# Reading an antibody interface with a DUF5659 protein

The target is a bacterial DUF5659 domain-containing protein: MHTQPNKITFPTDNFQLACYLISEAIPLHSVDKANPRRVVFVFEESEQRKALTQKFLAYKALVEPHRFFSAQKDLKQLIYQNR

The starting binder is an antibody Fv: VH: DVQLQESGPSLVKPSQTLSLTCSVTGDSSSIPLWSWIRKFPGNRLEYMGYVLLGSITAYNPSLKSRISITRDTSKNQYYLDLNSVTTEDTATYYCANGGFDYWGQGTLVTVSA VL: DIVLTQSPATLSVTPGNSVSLSCRASQSIDSYLHWYQQKSHESPRLLIKAASIRVSGIPSRFSGSGSGTDFTLSINSVETEDFGMYFCQQYDSRWRTFGGGTKLEIK

Heavy-chain (HC) and light-chain (LC) residues are numbered sequentially along each chain; residues without a chain label belong to the target. The HC covers the target's Ile22–Ser30 stretch and the helix carrying Asp74, while the LC meets Lys7, Ile8 and Glu44–Lys50.

Every structure and outcome here is a model's prediction, untested by experiment. Each variant is compared with the parent, the best design so far.

## 1. CDR-H1 and CDR-L3

What is the verdict on glutamine in place of HC Leu33, glycine in place of LC Tyr91 and valine in place of LC Arg94? Predicted neutral, so the parent stays.

HC Gln33 trades packing on Pro27 for a hydrogen bond to Leu28's backbone. LC Gly91 loses the ring's contact with Glu44 and hydrogen bond to Lys7, while LC Val94 gains contact with Ala25 and a backbone bond to Gln48. Gains and losses may cancel.

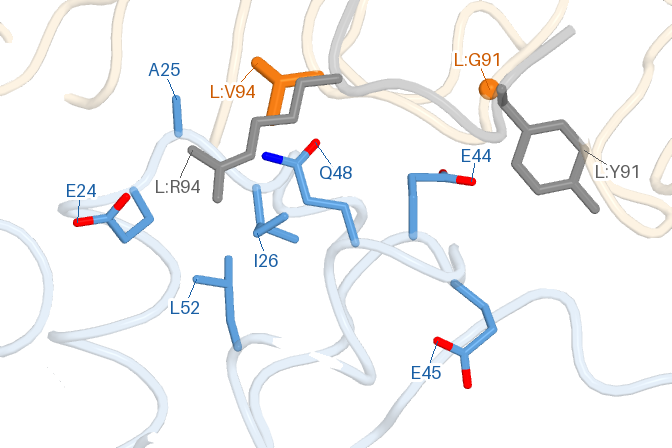
LC Tyr91 to glycine and LC Arg94 to valine near Ala25, Glu44 and Gln48, with old side chains gray, new ones orange and target residues blue. The close-ups each come from a single predicted structure, whose polar contacts are dashed; the description keeps to bonds found in a majority of the models.

## 2. CDR-L3

Does histidine in place of LC Arg94 weaken binding? No, predicted binding is about the same, and the parent stays.

Arginine only brushes Gln48 and histidine makes no lasting contact, so this position probably contributes little.

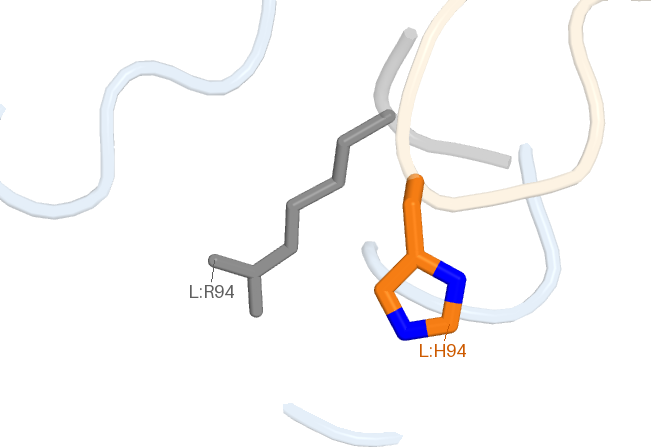
LC Arg94 to histidine, with the old binder overlaid on the new pose and no target residue close enough to draw.

## 3. CDR-H1

Should I prioritize valine in place of HC Leu33? No, predicted binding falls, and the mutation is dropped.

The shorter side chain moves from Pro27 to Leu28. Nearby, HC Leu52 loses Leu28, HC Leu53 loses Leu75 and HC Gly54 loses its bond to Asp74. Despite other new contacts with Asp74, hydrophobic packing seems to loosen.

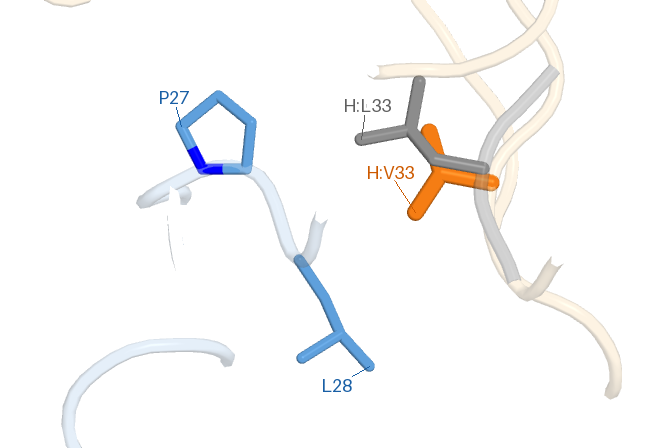
HC Leu33 to valine beside Pro27 and Leu28.

## 4. CDR-L1

What is the verdict on tryptophan in place of LC Tyr32? Strongly detrimental in the prediction, and not kept.

Tyrosine lies against Glu45, Ser46 and Glu47 and hydrogen-bonds to Glu47 and Lys50. Tryptophan is bulkier and lacks the hydroxyl, which may spoil that fit, but this variant cannot be placed reliably, so its contacts are unknown.

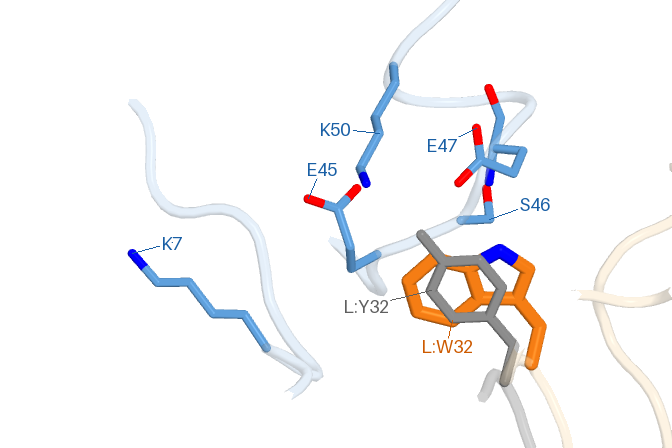
LC Tyr32 to tryptophan among Lys7, Glu45, Ser46, Glu47 and Lys50.

## 5. CDR-L1

Does methionine in place of LC Asp30 weaken binding? No, it is predicted to strengthen it, and this variant becomes the parent.

Aspartate forms a salt bridge with Lys7 but sits near the equally negative Glu47. Uncharged methionine gives up the bridge and packs against Glu47. Relief from repulsion, together with the new packing, plausibly outweighs the lost ion pair.

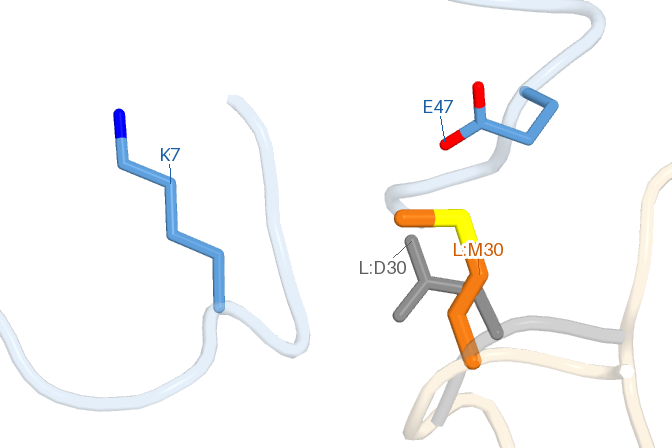
LC Asp30 to methionine near Lys7 and Glu47.

## 6. CDR-H1 and CDR-L3

Should I prioritize valine in place of HC Leu33 with asparagines in place of LC Asp92 and LC Ser93? No, modelled binding falls, and the parent stays.

LC Asn92 gains packing and a backbone bond with Glu47, where aspartate had no stable contact, and LC Asn93 settles against Gln48. However, HC Val33 again shifts from Pro27 to Leu28, and HC Leu53 loses Ile22 and Leu75. Variant 3 makes valine the likeliest cause.

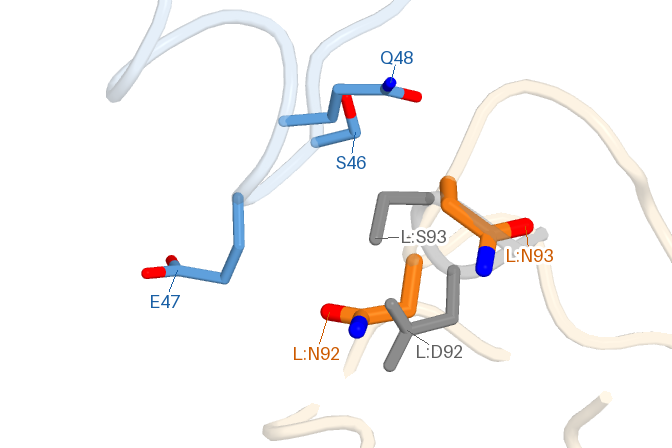
LC Asp92 and LC Ser93 to asparagines beside Ser46, Glu47 and Gln48.

## 7. CDR-H1 and CDR-H2

What is the verdict on phenylalanine in place of HC Pro32, valine in place of HC Leu33 and asparagine in place of HC Leu52? Predicted detrimental; the set is dropped.

HC Phe32 extends proline's contacts with Leu28–Ser30 to Val31 and Leu78, and HC Val33 holds Pro27. HC Asn52 swaps packing on Ile22, Ala25 and Leu28 for a bond to Ile26's backbone, while HC Ser55 releases Asp74. A polar amide may suit this greasy patch poorly, though it is not tested alone.

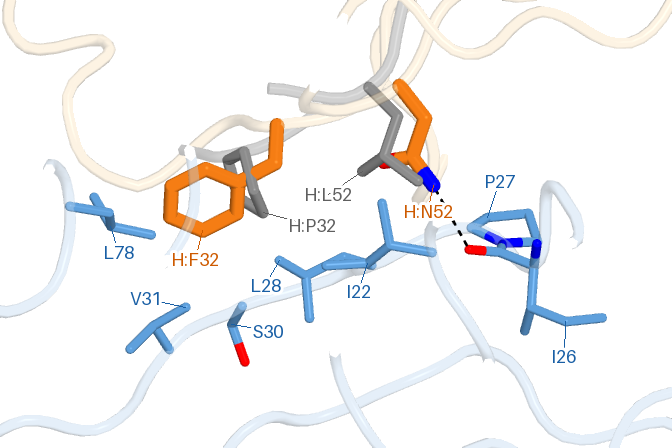
HC Pro32 to phenylalanine and HC Leu52 to asparagine near Ile22, Ile26, Leu28, Val31 and Leu78.

## 8. CDR-H2 and CDR-H3

Is binding weakened by serine in place of HC Gly54, valine in place of HC Gly98 and proline in place of HC Gly99? No, predicted binding hardly changes, and the parent stays.

HC Ser54 adds a side-chain bond to Asp74, and HC Pro99 turns a glancing contact with His29 into packing. HC Val98 loses glycine's backbone bond to His29, perhaps offsetting those gains.

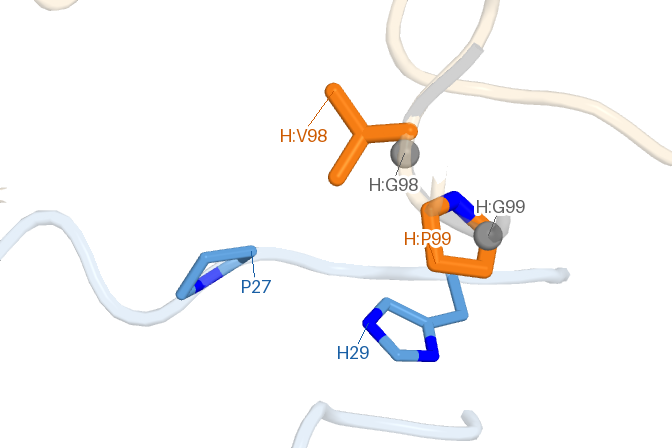
HC Gly98 to valine and HC Gly99 to proline beside Pro27 and His29.

## 9. CDR-H1

Should I prioritize valine in place of HC Leu33 alone, now that the parent carries LC Met30? No, predicted binding falls, and it is not kept.

Valine again leaves Pro27 for Leu28. HC Tyr50 loses its bond to Ala25, and HC Leu52 loses Ala25 and Leu28. In these surroundings, shortening the side chain appears to unsettle CDR-H2.

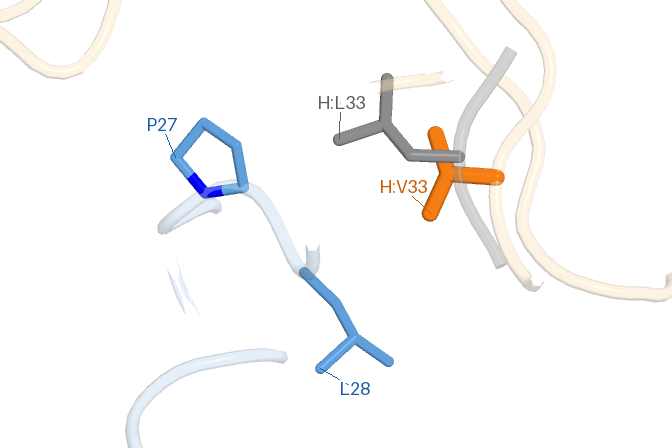
HC Leu33 to valine next to Pro27 and Leu28.

## 10. CDR-H3 and CDR-L3

What is the verdict on proline in place of HC Gly99 with asparagines in place of LC Asp92 and LC Ser93? Predicted beneficial; all three enter the parent.

HC Pro99 packs against His29, although HC Gly98 loses its bond there. LC Asn92 rests on Glu47 and bonds to its backbone, while LC Asn93, like serine, only grazes Gln48. Removing another negative charge near Glu47 may help, but no mutation is isolated.

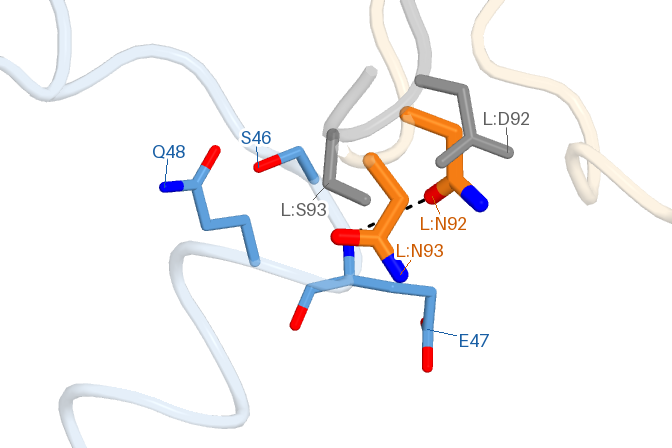
LC Asp92 and LC Ser93 to asparagines near Ser46, Glu47 and Gln48.

## 11. CDR-H2

Is binding weakened by glycine in place of HC Tyr50, alanine in place of HC Ser55 and leucine in place of HC Ile56? Yes, it is predicted to be much weaker, and the parent stays.

HC Gly50 loses tyrosine's packing and hydrogen bond with Ala25. HC Ala55 loses both of serine's bonds to Asp74. HC Leu56 keeps Ile22, Arg67 and Ala71 but releases Ala25. Removing polar anchors on both the loop and the helix probably explains the drop.

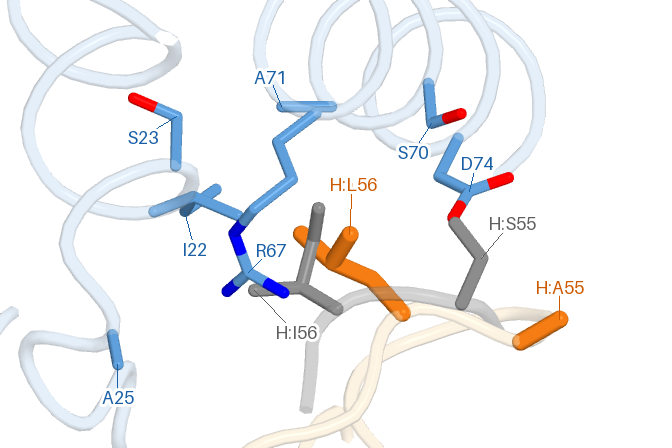
HC Ile56 to leucine and HC Ser55 to alanine near Ile22, Ala25, Arg67, Ala71 and Asp74.

## 12. CDR-H1 and CDR-H2

Should I prioritize phenylalanine in place of HC Pro32, valine in place of HC Leu33 and serine in place of HC Gly54? Yes, predicted binding rises, and this becomes the parent.

HC Pro32 has no stable contact in the outgoing parent, whereas the ring spans Leu28–Val31 and reaches Leu78. HC Ser54 adds a bond to Asp74. HC Val33 stays on Pro27, as in variant 7, suggesting that valine is tolerated beside phenylalanine. Unlike that variant, this one retains HC Leu52.

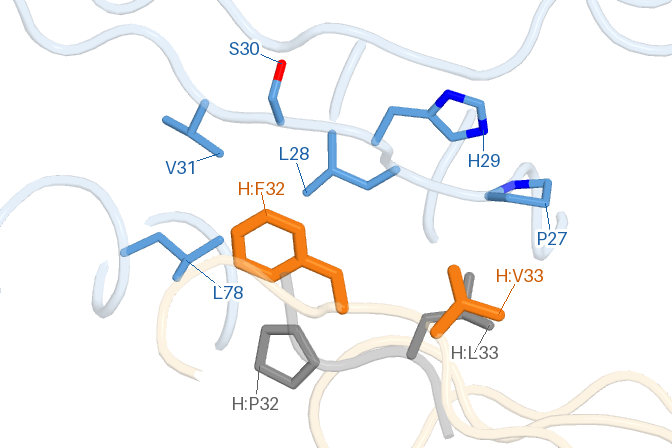
HC Pro32 to phenylalanine and HC Leu33 to valine against Pro27–Val31 and Leu78.

## 13. The heavy-chain loops

What is the verdict on asparagine in place of HC Ser30, alanine in place of HC Ser54 and tyrosine in place of HC Phe100? Predicted beneficial; all three are carried forward.

HC Asn30 skims His29 as serine did, and HC Tyr100 newly brushes it. HC Ala54 keeps the backbone bond to Asp74 but loses the hydroxyl's bond, which thus seems dispensable. These contacts do not explain the gain.

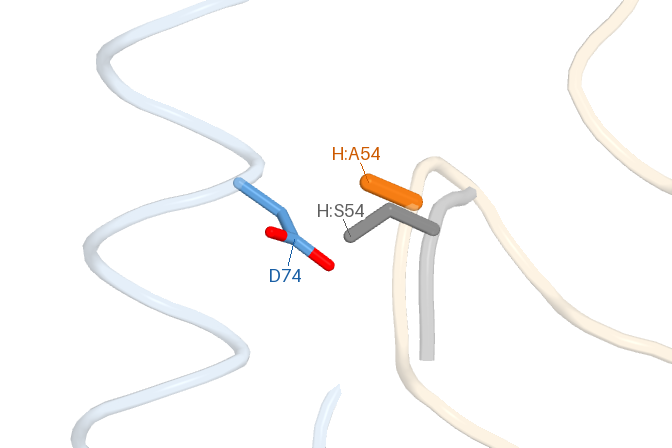
HC Ser54 to alanine beside Asp74.

## 14. CDR-H1, CDR-L2 and the LC framework

Is binding weakened by tryptophan in place of HC Asn30, asparagine in place of LC Lys49 and proline in place of LC Ile53? No, computed binding is roughly level, and the parent stays.

Both LC mutations give up packing on Ile8, with LC Asn49 only skimming Gln4–Lys7. HC Trp30 reaches His2 and LC Tyr32 picks up Ile8, which may compensate.

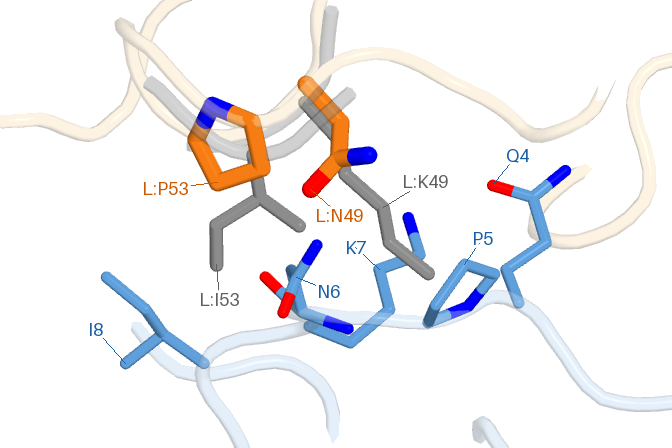
LC Lys49 to asparagine and LC Ile53 to proline along Gln4–Ile8.

## 15. CDR-H1

Should I prioritize restoring proline in place of HC Phe32? No, predicted binding falls sharply, and phenylalanine stays.

Proline still touches Leu28, His29, Ser30 and Leu78 but loses Val31. This single mutation shows how much the parent depends on phenylalanine, probably because the larger ring buries more hydrophobic surface. The reversal also leaves HC Val33 beside proline, a pairing that fared poorly earlier.

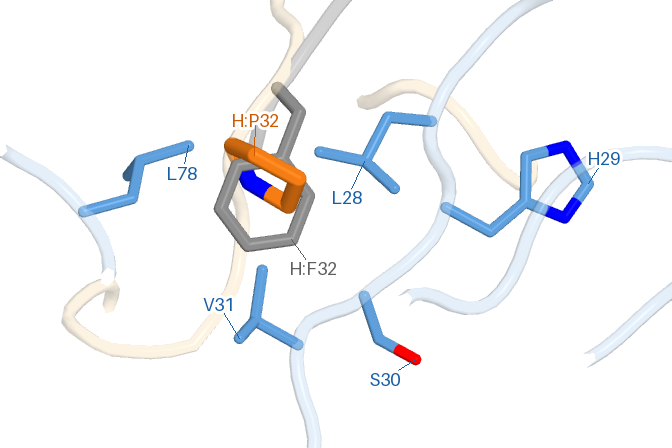
HC Phe32 to proline against Leu28–Val31 and Leu78.

## 16. CDR-H2, CDR-L1 and CDR-L3

What is the verdict on arginine in place of HC Leu52, proline in place of LC Tyr32 and glutamate in place of LC Asn93? Predicted to be strongly detrimental, and not kept.

HC Arg52 brings charge to a nonpolar patch and loses leucine's packing on Ile22, Ala25 and Pro27. LC Pro32 abandons Glu45–Glu47 and Lys50, and LC Glu93 loses a faint contact with Gln48. The binder shifts, and a new salt bridge from HC Arg71 to Asp74 apparently cannot offset damage on both chains.

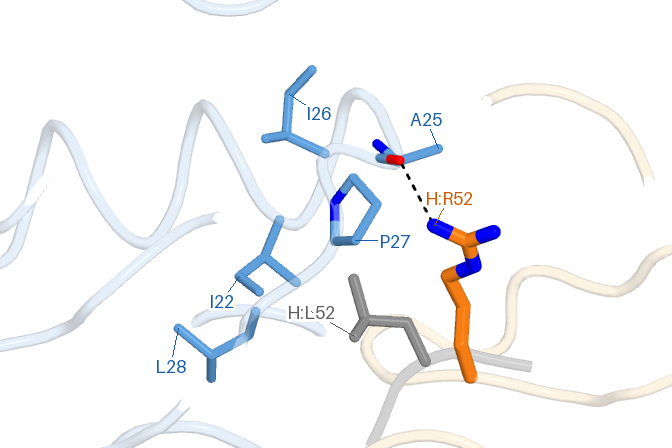
HC Leu52 to arginine near Ile22 and Ala25–Leu28.

## 17. CDR-H1, CDR-H2 and CDR-L2

Is binding weakened by phenylalanines in place of HC Ser29 and HC Leu53, with serine in place of LC Ala50? Yes, predicted binding is weaker, and the parent stays.

HC Phe29 trades a slight contact with Gln81 for packing on Arg83, and LC Ser50 keeps Ile8. HC Phe53 adds Leu28 and Leu78 to leucine's contacts, but HC Ala54 and HC Ser55 lose their backbone bonds to Asp74. The ring may push the loop off that anchor.

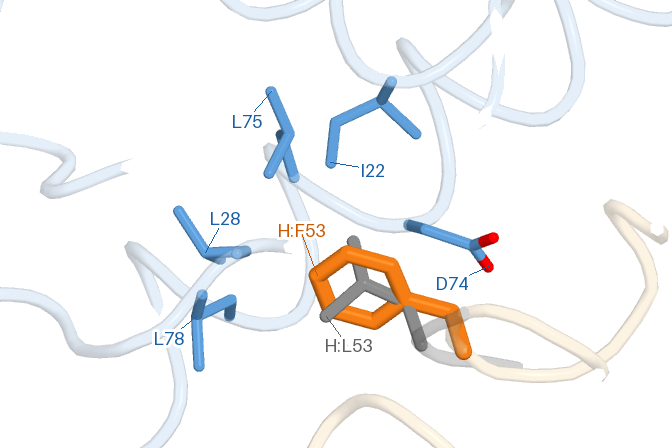
HC Leu53 to phenylalanine among Ile22, Leu28, Asp74, Leu75 and Leu78.

## What this target wants

The best design is variant 13, predicted to bind far better than the start, with a confidently modelled interface: VH: DVQLQESGPSLVKPSQTLSLTCSVTGDSSNIFVWSWIRKFPGNRLEYMGYVLLASITAYNPSLKSRISITRDTSKNQYYLDLNSVTTEDTATYYCANGPYDYWGQGTLVTVSA VL: DIVLTQSPATLSVTPGNSVSLSCRASQSIMSYLHWYQQKSHESPRLLIKAASIRVSGIPSRFSGSGSGTDFTLSINSVETEDFGMYFCQQYNNRWRTFGGGTKLEIK

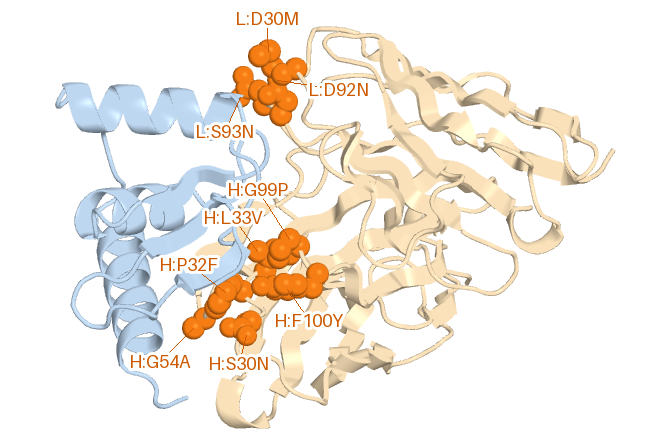
The whole final complex, target pale blue and binder pale orange, with side chains that differ from the start as orange spheres.

On the HC, the predictions favor phenylalanine at position 32, covering Leu28–Val31 and Leu78. Aliphatic HC Leu52, Leu53 and Ile56 cover the surface around Ile22. HC Tyr50 bonds to Ala25's backbone, while HC Ser55 and the backbone of a small residue at HC position 54 hold Asp74. Support for these CDR-H2 choices comes from combined mutations.

On the LC, they favor tyrosine at position 32, reaching Lys50, and uncharged neighbors for Glu47: methionine at 30 and, less certainly, asparagine at 92. LC Arg96 keeps a salt bridge to Glu44, though it is never varied.

The predictions argue against acidic side chains beside Glu47, tryptophan at LC position 32, polar or charged residues at HC position 52, and HC Val33 without HC Phe32. They also discourage extra bulk that comes at the cost of the hydrogen bonds to Asp74.